Scientist: The target is a cyanobacterial HTH crp-type domain-containing protein, with this sequence: MYNSQFTSSVPKLSVIRSFKRREALPLGKNALWQIQRGAVRAFTFAEDGTLIALGFWGSGDIVGLPLAQIQPYEVECLTDVNARALPLSETENLTQVMLAHLHQTQELLRIRHGQIYDRLQQFLGWLADKFGCECDRGKVIQLRLTHQDIAEVLGTTRVTVTRLMSQLEQEGTIGWSEPHWILWHPGVERF

The starting minibinder is: DDEDEEIYREDIRDAIDDFEYFLGRTGRFYEAELERERRGLPRIGGRPFTREDFEEAVEDIIEDFRYDLRMARRRYRYRRAMRRR

Colleague: All structures and binding outcomes here are computed predictions, not measurements.

Scientist: What does Phe29Tyr do, in the binder's first helix?

Colleague: It leaves predicted binding about unchanged. Both rings rest against the target's Trp176, Glu178 and Pro179, and the added hydroxyl finds no steady partner. Phenylalanine stays.

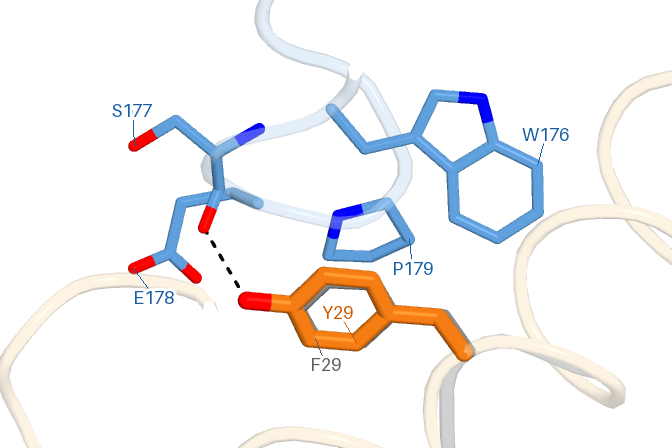
Phe29Tyr beside the target's Trp176, Ser177, Glu178 and Pro179, with the old side chain gray, the new one orange and target residues blue. Dashes in these pictures mark polar contacts in a single prediction; some don't hold up in repeat predictions, and the text doesn't count them.

Scientist: And Met82Gln, near the end of the second helix?

Colleague: It scores level with the parent sequence and is not kept. Either side chain lies against the target's Glu47, so this contact seems not to need a hydrophobic residue. Elsewhere, binder Arg25 gains a salt bridge to target Glu169, while binder Phe29 loses touch with target Trp176.

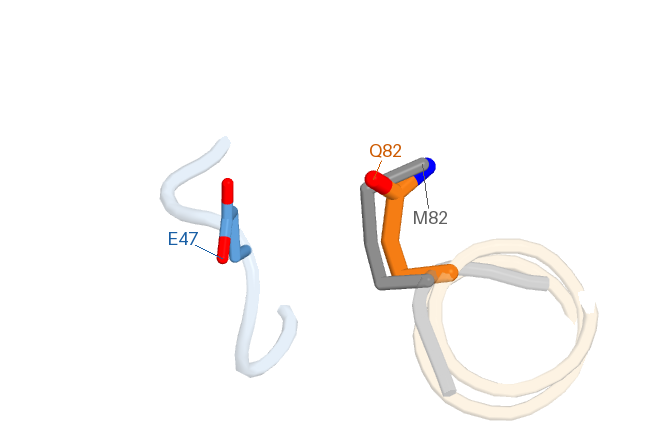
Met82Gln next to the target's Glu47.

Scientist: How does Ile61Val fare, in that same helix?

Colleague: This mutation is predicted to stabilize the complex, and it enters the parent sequence. Isoleucine has no lasting target contact, and valine only grazes the target's His180. However, binder Ala57 gains a backbone hydrogen bond to that histidine, while binder Arg75 comes off target Phe45. Removing one carbon may let the helix settle closer to the His180 loop.

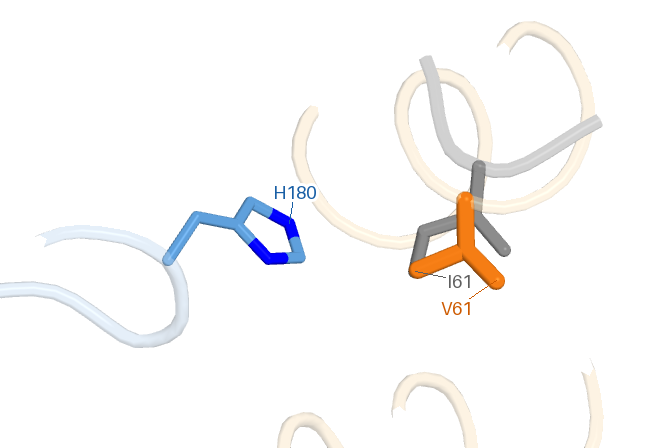
Ile61Val near the target's His180.

Scientist: What about Phe29Tyr with Val61 in place?

Colleague: Predicted binding again holds steady, so phenylalanine remains. Tyrosine adds a hydrogen bond to the backbone of target Glu178 and still covers Ser177 and Pro179, but it gives up Trp176. The gain and loss may cancel.

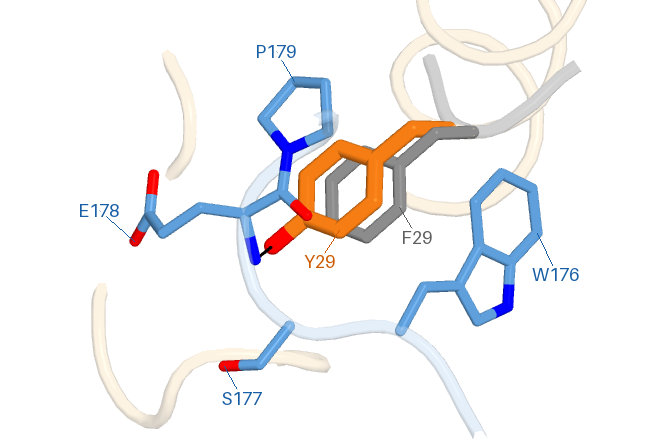
Phe29Tyr against the target's loop from Trp176 to Pro179.

Scientist: What happens with Arg75Asn, in the second helix?

Colleague: By the model, that variant is less likely to bind, and it is dropped. Arginine reaches the target's Gly49 and forms a salt bridge with Glu152. The shorter, neutral asparagine loses the bridge and only brushes target Phe45 and Gly49. It may be too small and polar to cover this patch. Two distant contacts with the target's Trp176 and Pro179 also disappear.

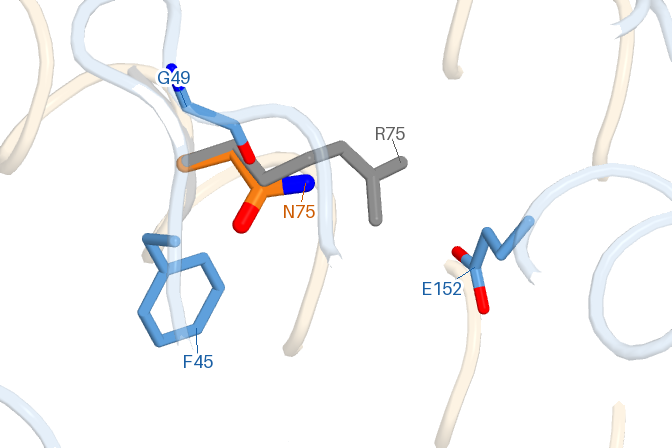
Arg75Asn with the target's Phe45, Gly49 and Glu152.

Scientist: And Phe29Met?

Colleague: It is predicted to impair binding, so we leave it. Phenylalanine spans the target's loop from Trp176 to Pro179, whereas methionine holds only Glu178 and Pro179. Binder Phe22 picks up Trp176, apparently without compensating. I infer that a broad, flat ring suits this loop better than a flexible hydrophobic chain.

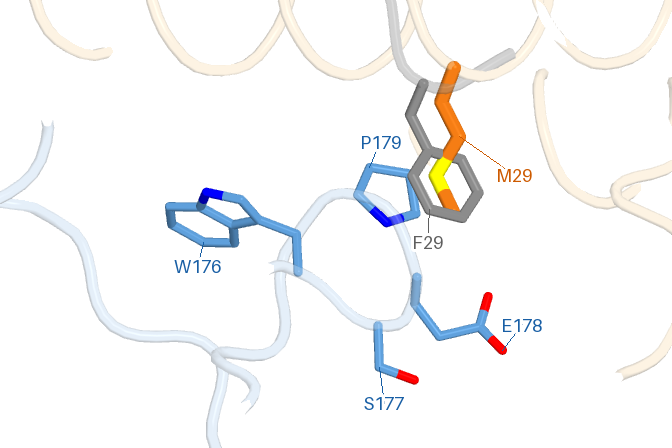
Phe29Met alongside the target's Trp176, Ser177, Glu178 and Pro179.

Scientist: What comes of Asp14Arg/Ala57Gly/Tyr67Ile?

Colleague: The combination scores below the parent sequence and is set aside. In the first helix, Asp14 has a salt bridge to the target's Arg158; arginine puts like charges together there, though it hydrogen bonds to target Gln148. In the second helix, Gly57 loses alanine's backbone hydrogen bond to target His180. Ile67 still meets target Arg22, but cannot make tyrosine's hydrogen bonds to Arg41 and Glu76. Any of the three could contribute.

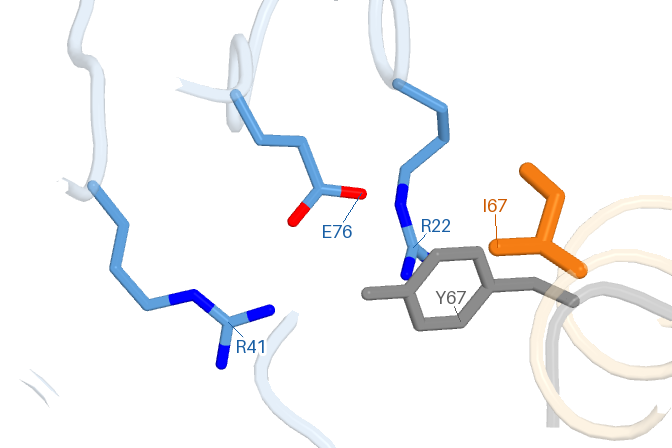
Tyr67Ile among the target's Arg22, Arg41 and Glu76.

Scientist: How about Asp18Gln, in the first helix?

Colleague: Glutamine is predicted to improve binding and is carried forward. Aspartate forms a salt bridge with the target's Arg158 and a hydrogen bond to the backbone of Gln148. Glutamine gives up the bridge but stays against Arg158, meets Thr146, and bonds to the backbone of both His147 and Gln148. Its extra carbon probably puts the polar tip in better reach of that backbone.

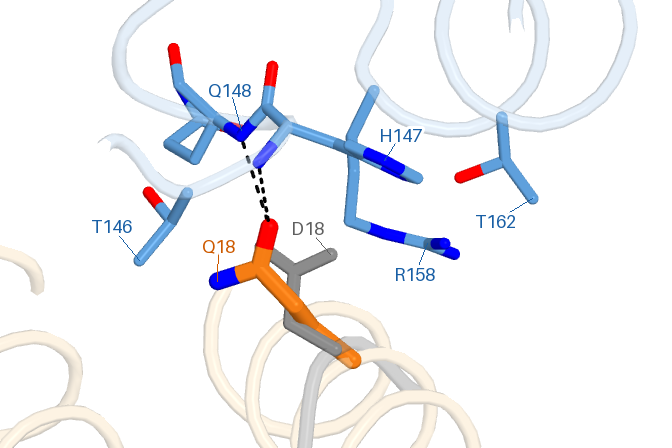
Asp18Gln with the target's Thr146, His147, Gln148, Arg158 and Thr162.

Scientist: What does Gln18Tyr/Arg75Phe/Arg79Asn do?

Colleague: It is predicted to destabilize the complex severely, and none of it is kept. Tyr18 retains the hydrogen bond to the target's His147 backbone but loses the one to Gln148. Phe75 contacts target Gly49 alone, where arginine in this parent also meets Phe45. Further along the second helix, Asn79 hardly reaches target Asp48, which arginine lies against. With losses at all three sites, I cannot single out one mutation.

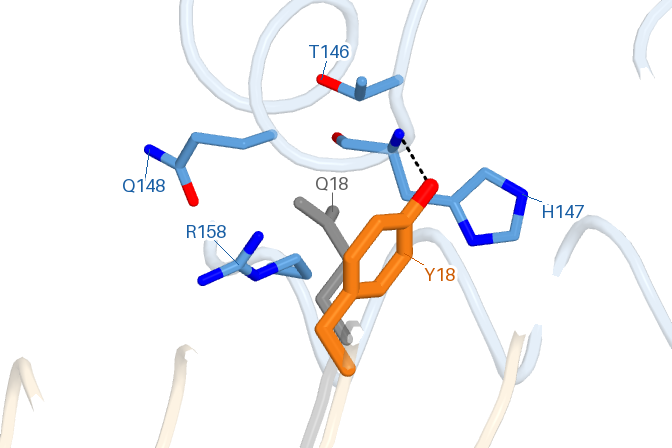
Gln18Tyr by the target's Thr146, His147, Gln148 and Arg158.

Scientist: And Gln18Glu?

Colleague: It scores about even with the parent sequence, so glutamine stays. Glutamate has the same length and keeps both hydrogen bonds to the backbone of target His147 and Gln148. It lies against target Arg158 without a steady salt bridge. That suggests reach and hydrogen bonding matter more here than charge.

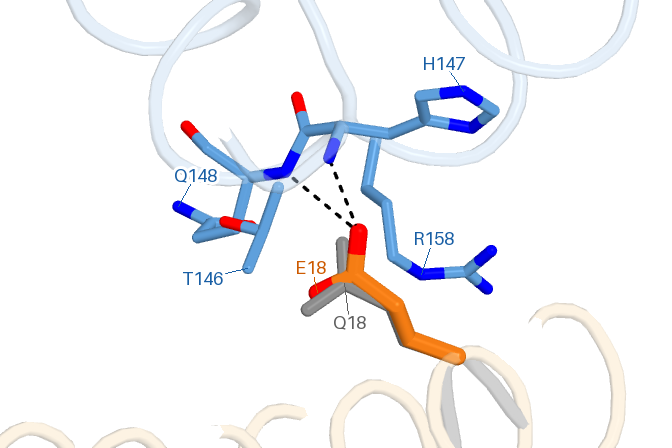
Gln18Glu near the target's Thr146, His147, Gln148 and Arg158.

Scientist: What is the result of Phe22Tyr/Phe49Val/Arg70Lys?

Colleague: The model makes this variant less likely to bind, and it is discarded. Tyr22, in the first helix, keeps the ring's contacts with target Thr146 and His147 and adds hydrogen bonds to His147. In the binder's loop, Val49 loses phenylalanine's contact with target Pro179, and nearby Ile44 and Arg47 lose target Trp176 and Glu178. Position 70, in the second helix, only skims target Arg22 either way. A loosened binder loop is a plausible cause, but no mutation is isolated.

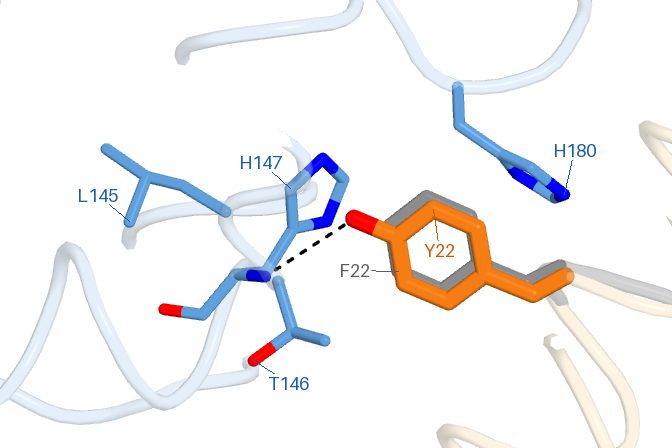
Phe22Tyr beside the target's Leu145, Thr146, His147 and His180.

Scientist: How does Asp60His do, in the second helix?

Colleague: Predicted binding hardly moves, and aspartate is retained. Histidine trades the salt bridge to the target's Arg144 for a hydrogen bond to the same residue. Target His180 loses binder residues 57 and 60 but gains Thr26 and Val61, so the exchanges may balance.

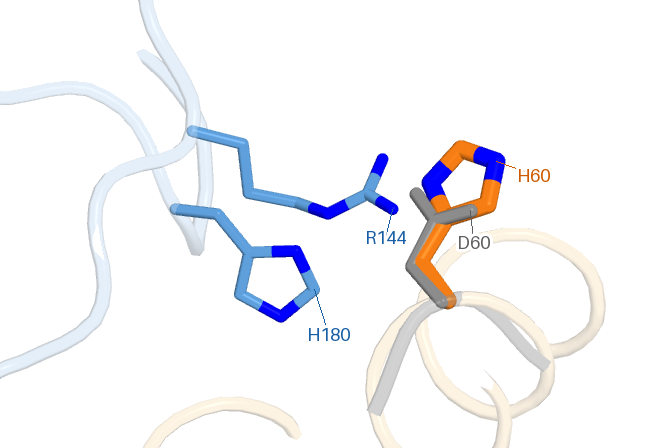
Asp60His with the target's Arg144 and His180.

Scientist: What about Phe29Tyr/Gly45Arg/Arg75Ile?

Colleague: This variant scores above the parent sequence and replaces it. Tyr29 covers the target's Trp176 through Pro179 and hydrogen bonds to the Ser177 backbone. In the binder's loop, Gly45 has just a glancing contact with Ser177, whereas arginine forms a salt bridge with target Glu178. Ile75 offers a compact hydrophobic side chain to target Phe45 and Gly49, both of which arginine also contacts. Nearby, binder Met71 gains target Leu51 and binder Tyr78 gains target Gly49. Tyr29 alone is neutral in earlier backgrounds, which points toward the other two mutations or the combination, without settling which.

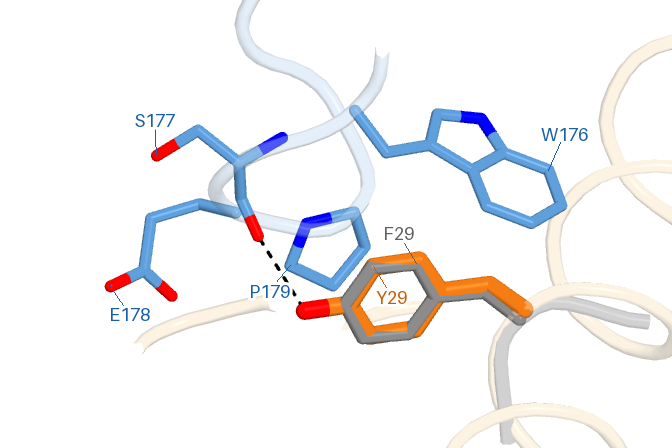
Phe29Tyr at the target's Trp176, Ser177, Glu178 and Pro179.

Scientist: And Ala32Leu, in the first helix?

Colleague: There is no clear shift in predicted binding, so alanine stays. Leucine makes proper contact with the target's Trp176, which alanine scarcely reaches. Binder Arg25, Tyr29 and Ile44 already meet that ring, so more coverage may add little.

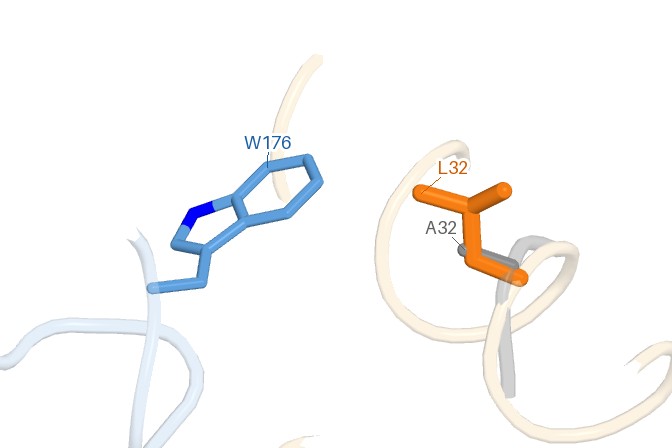
Ala32Leu next to the target's Trp176.

Scientist: What does Arg47Ile do, in the binder's loop?

Colleague: It scores much like the parent sequence and is not adopted. The salt bridge to the target's Glu178 vanishes, and isoleucine finds no steady contact. Binder Arg45 also pairs with that glutamate, which may make a second arginine dispensable.

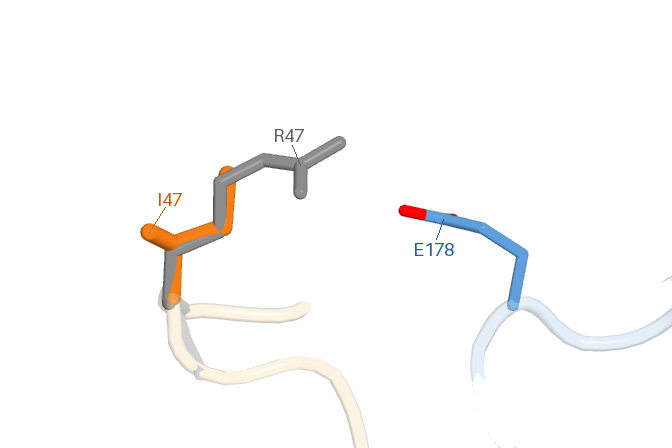
Arg47Ile near the target's Glu178.

Scientist: How does Tyr29Arg fare?

Colleague: It is predicted to impair binding heavily, and tyrosine stays. Despite the nearby negative charge of target Glu178, arginine makes no lasting contact, forfeiting tyrosine's packing from Trp176 to Pro179 and its hydrogen bond. Binder Ile44 also loses target Arg137 and Trp176, and binder Thr26 loses target His180. As with methionine, the result suggests that a ring here supports the surrounding interface.

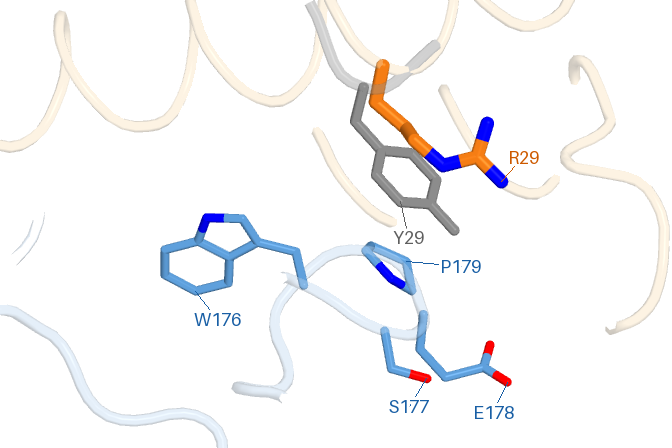
Tyr29Arg by the target's loop from Trp176 to Pro179.

Scientist: And Gln18Leu?

Colleague: That variant is far less likely to bind, by the model, and is not kept. Leucine still touches the target's Arg158, but loses Thr146 and both hydrogen bonds to the backbone of His147 and Gln148. Binder Asp14 also stops packing against Arg158. A nonpolar side chain probably leaves those backbone groups without a partner.

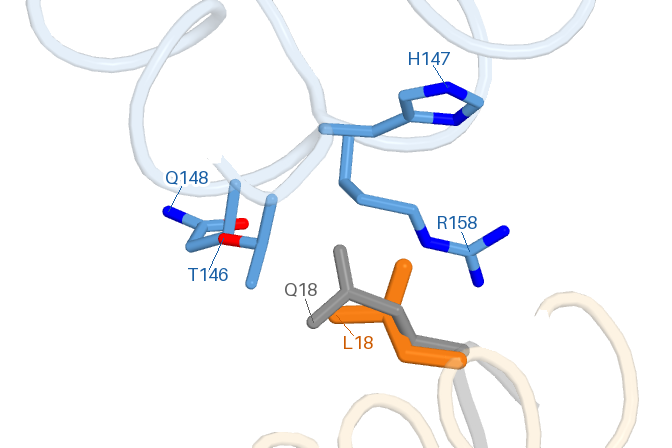
Gln18Leu with the target's Thr146, His147, Gln148 and Arg158.

Scientist: Which design comes out best overall?

Colleague: The one carrying Asp18Gln/Phe29Tyr/Gly45Arg/Ile61Val/Arg75Ile. It scores far above the start, with a confidently predicted interface. Its sequence is: DDEDEEIYREDIRDAIDQFEYFLGRTGRYYEAELERERRGLPRIRGRPFTREDFEEAVEDVIEDFRYDLRMARRIYRYRRAMRRR

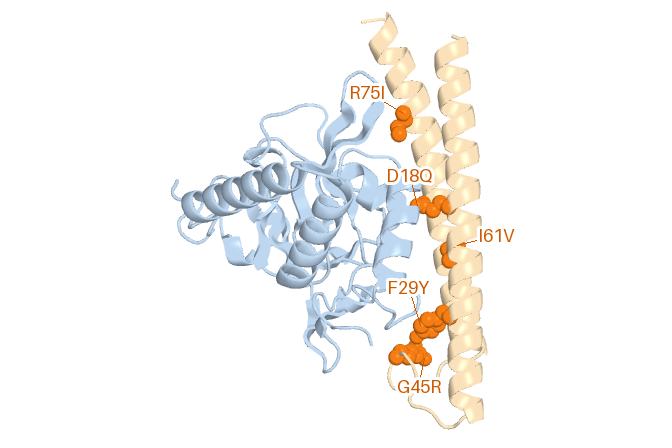
The whole final complex, with the target pale blue, the binder pale orange and side chains that differ from the start as orange spheres.

Scientist: So what does this target want from a binder?

Colleague: The predictions most clearly favor two features. Binder position 18 calls for glutamine or glutamate, long and polar enough to bond to the backbone of target His147 and Gln148. Position 29 calls for phenylalanine or tyrosine across the target's Trp176 to Pro179 loop. Valine is also preferred to isoleucine at binder position 61.

Arg45 facing target Glu178 and Ile75 against target Phe45 and Gly49 are favored as part of a combination. The best model also pairs binder Asp14 and Asp17 with target Arg158, binder Asp64 with target Arg21 and Arg144, binder Tyr67 with target Arg41 and Glu76, and binder Phe49 with target Pro179, though none of these is tested alone. Binder positions 32, 47, 60 and 82 tolerate the substitutions tried.

The predictions argue against leucine at binder position 18, methionine or arginine at 29, and asparagine at 75, each of which gives up hydrogen bonds or packing that the parent sequence supplies.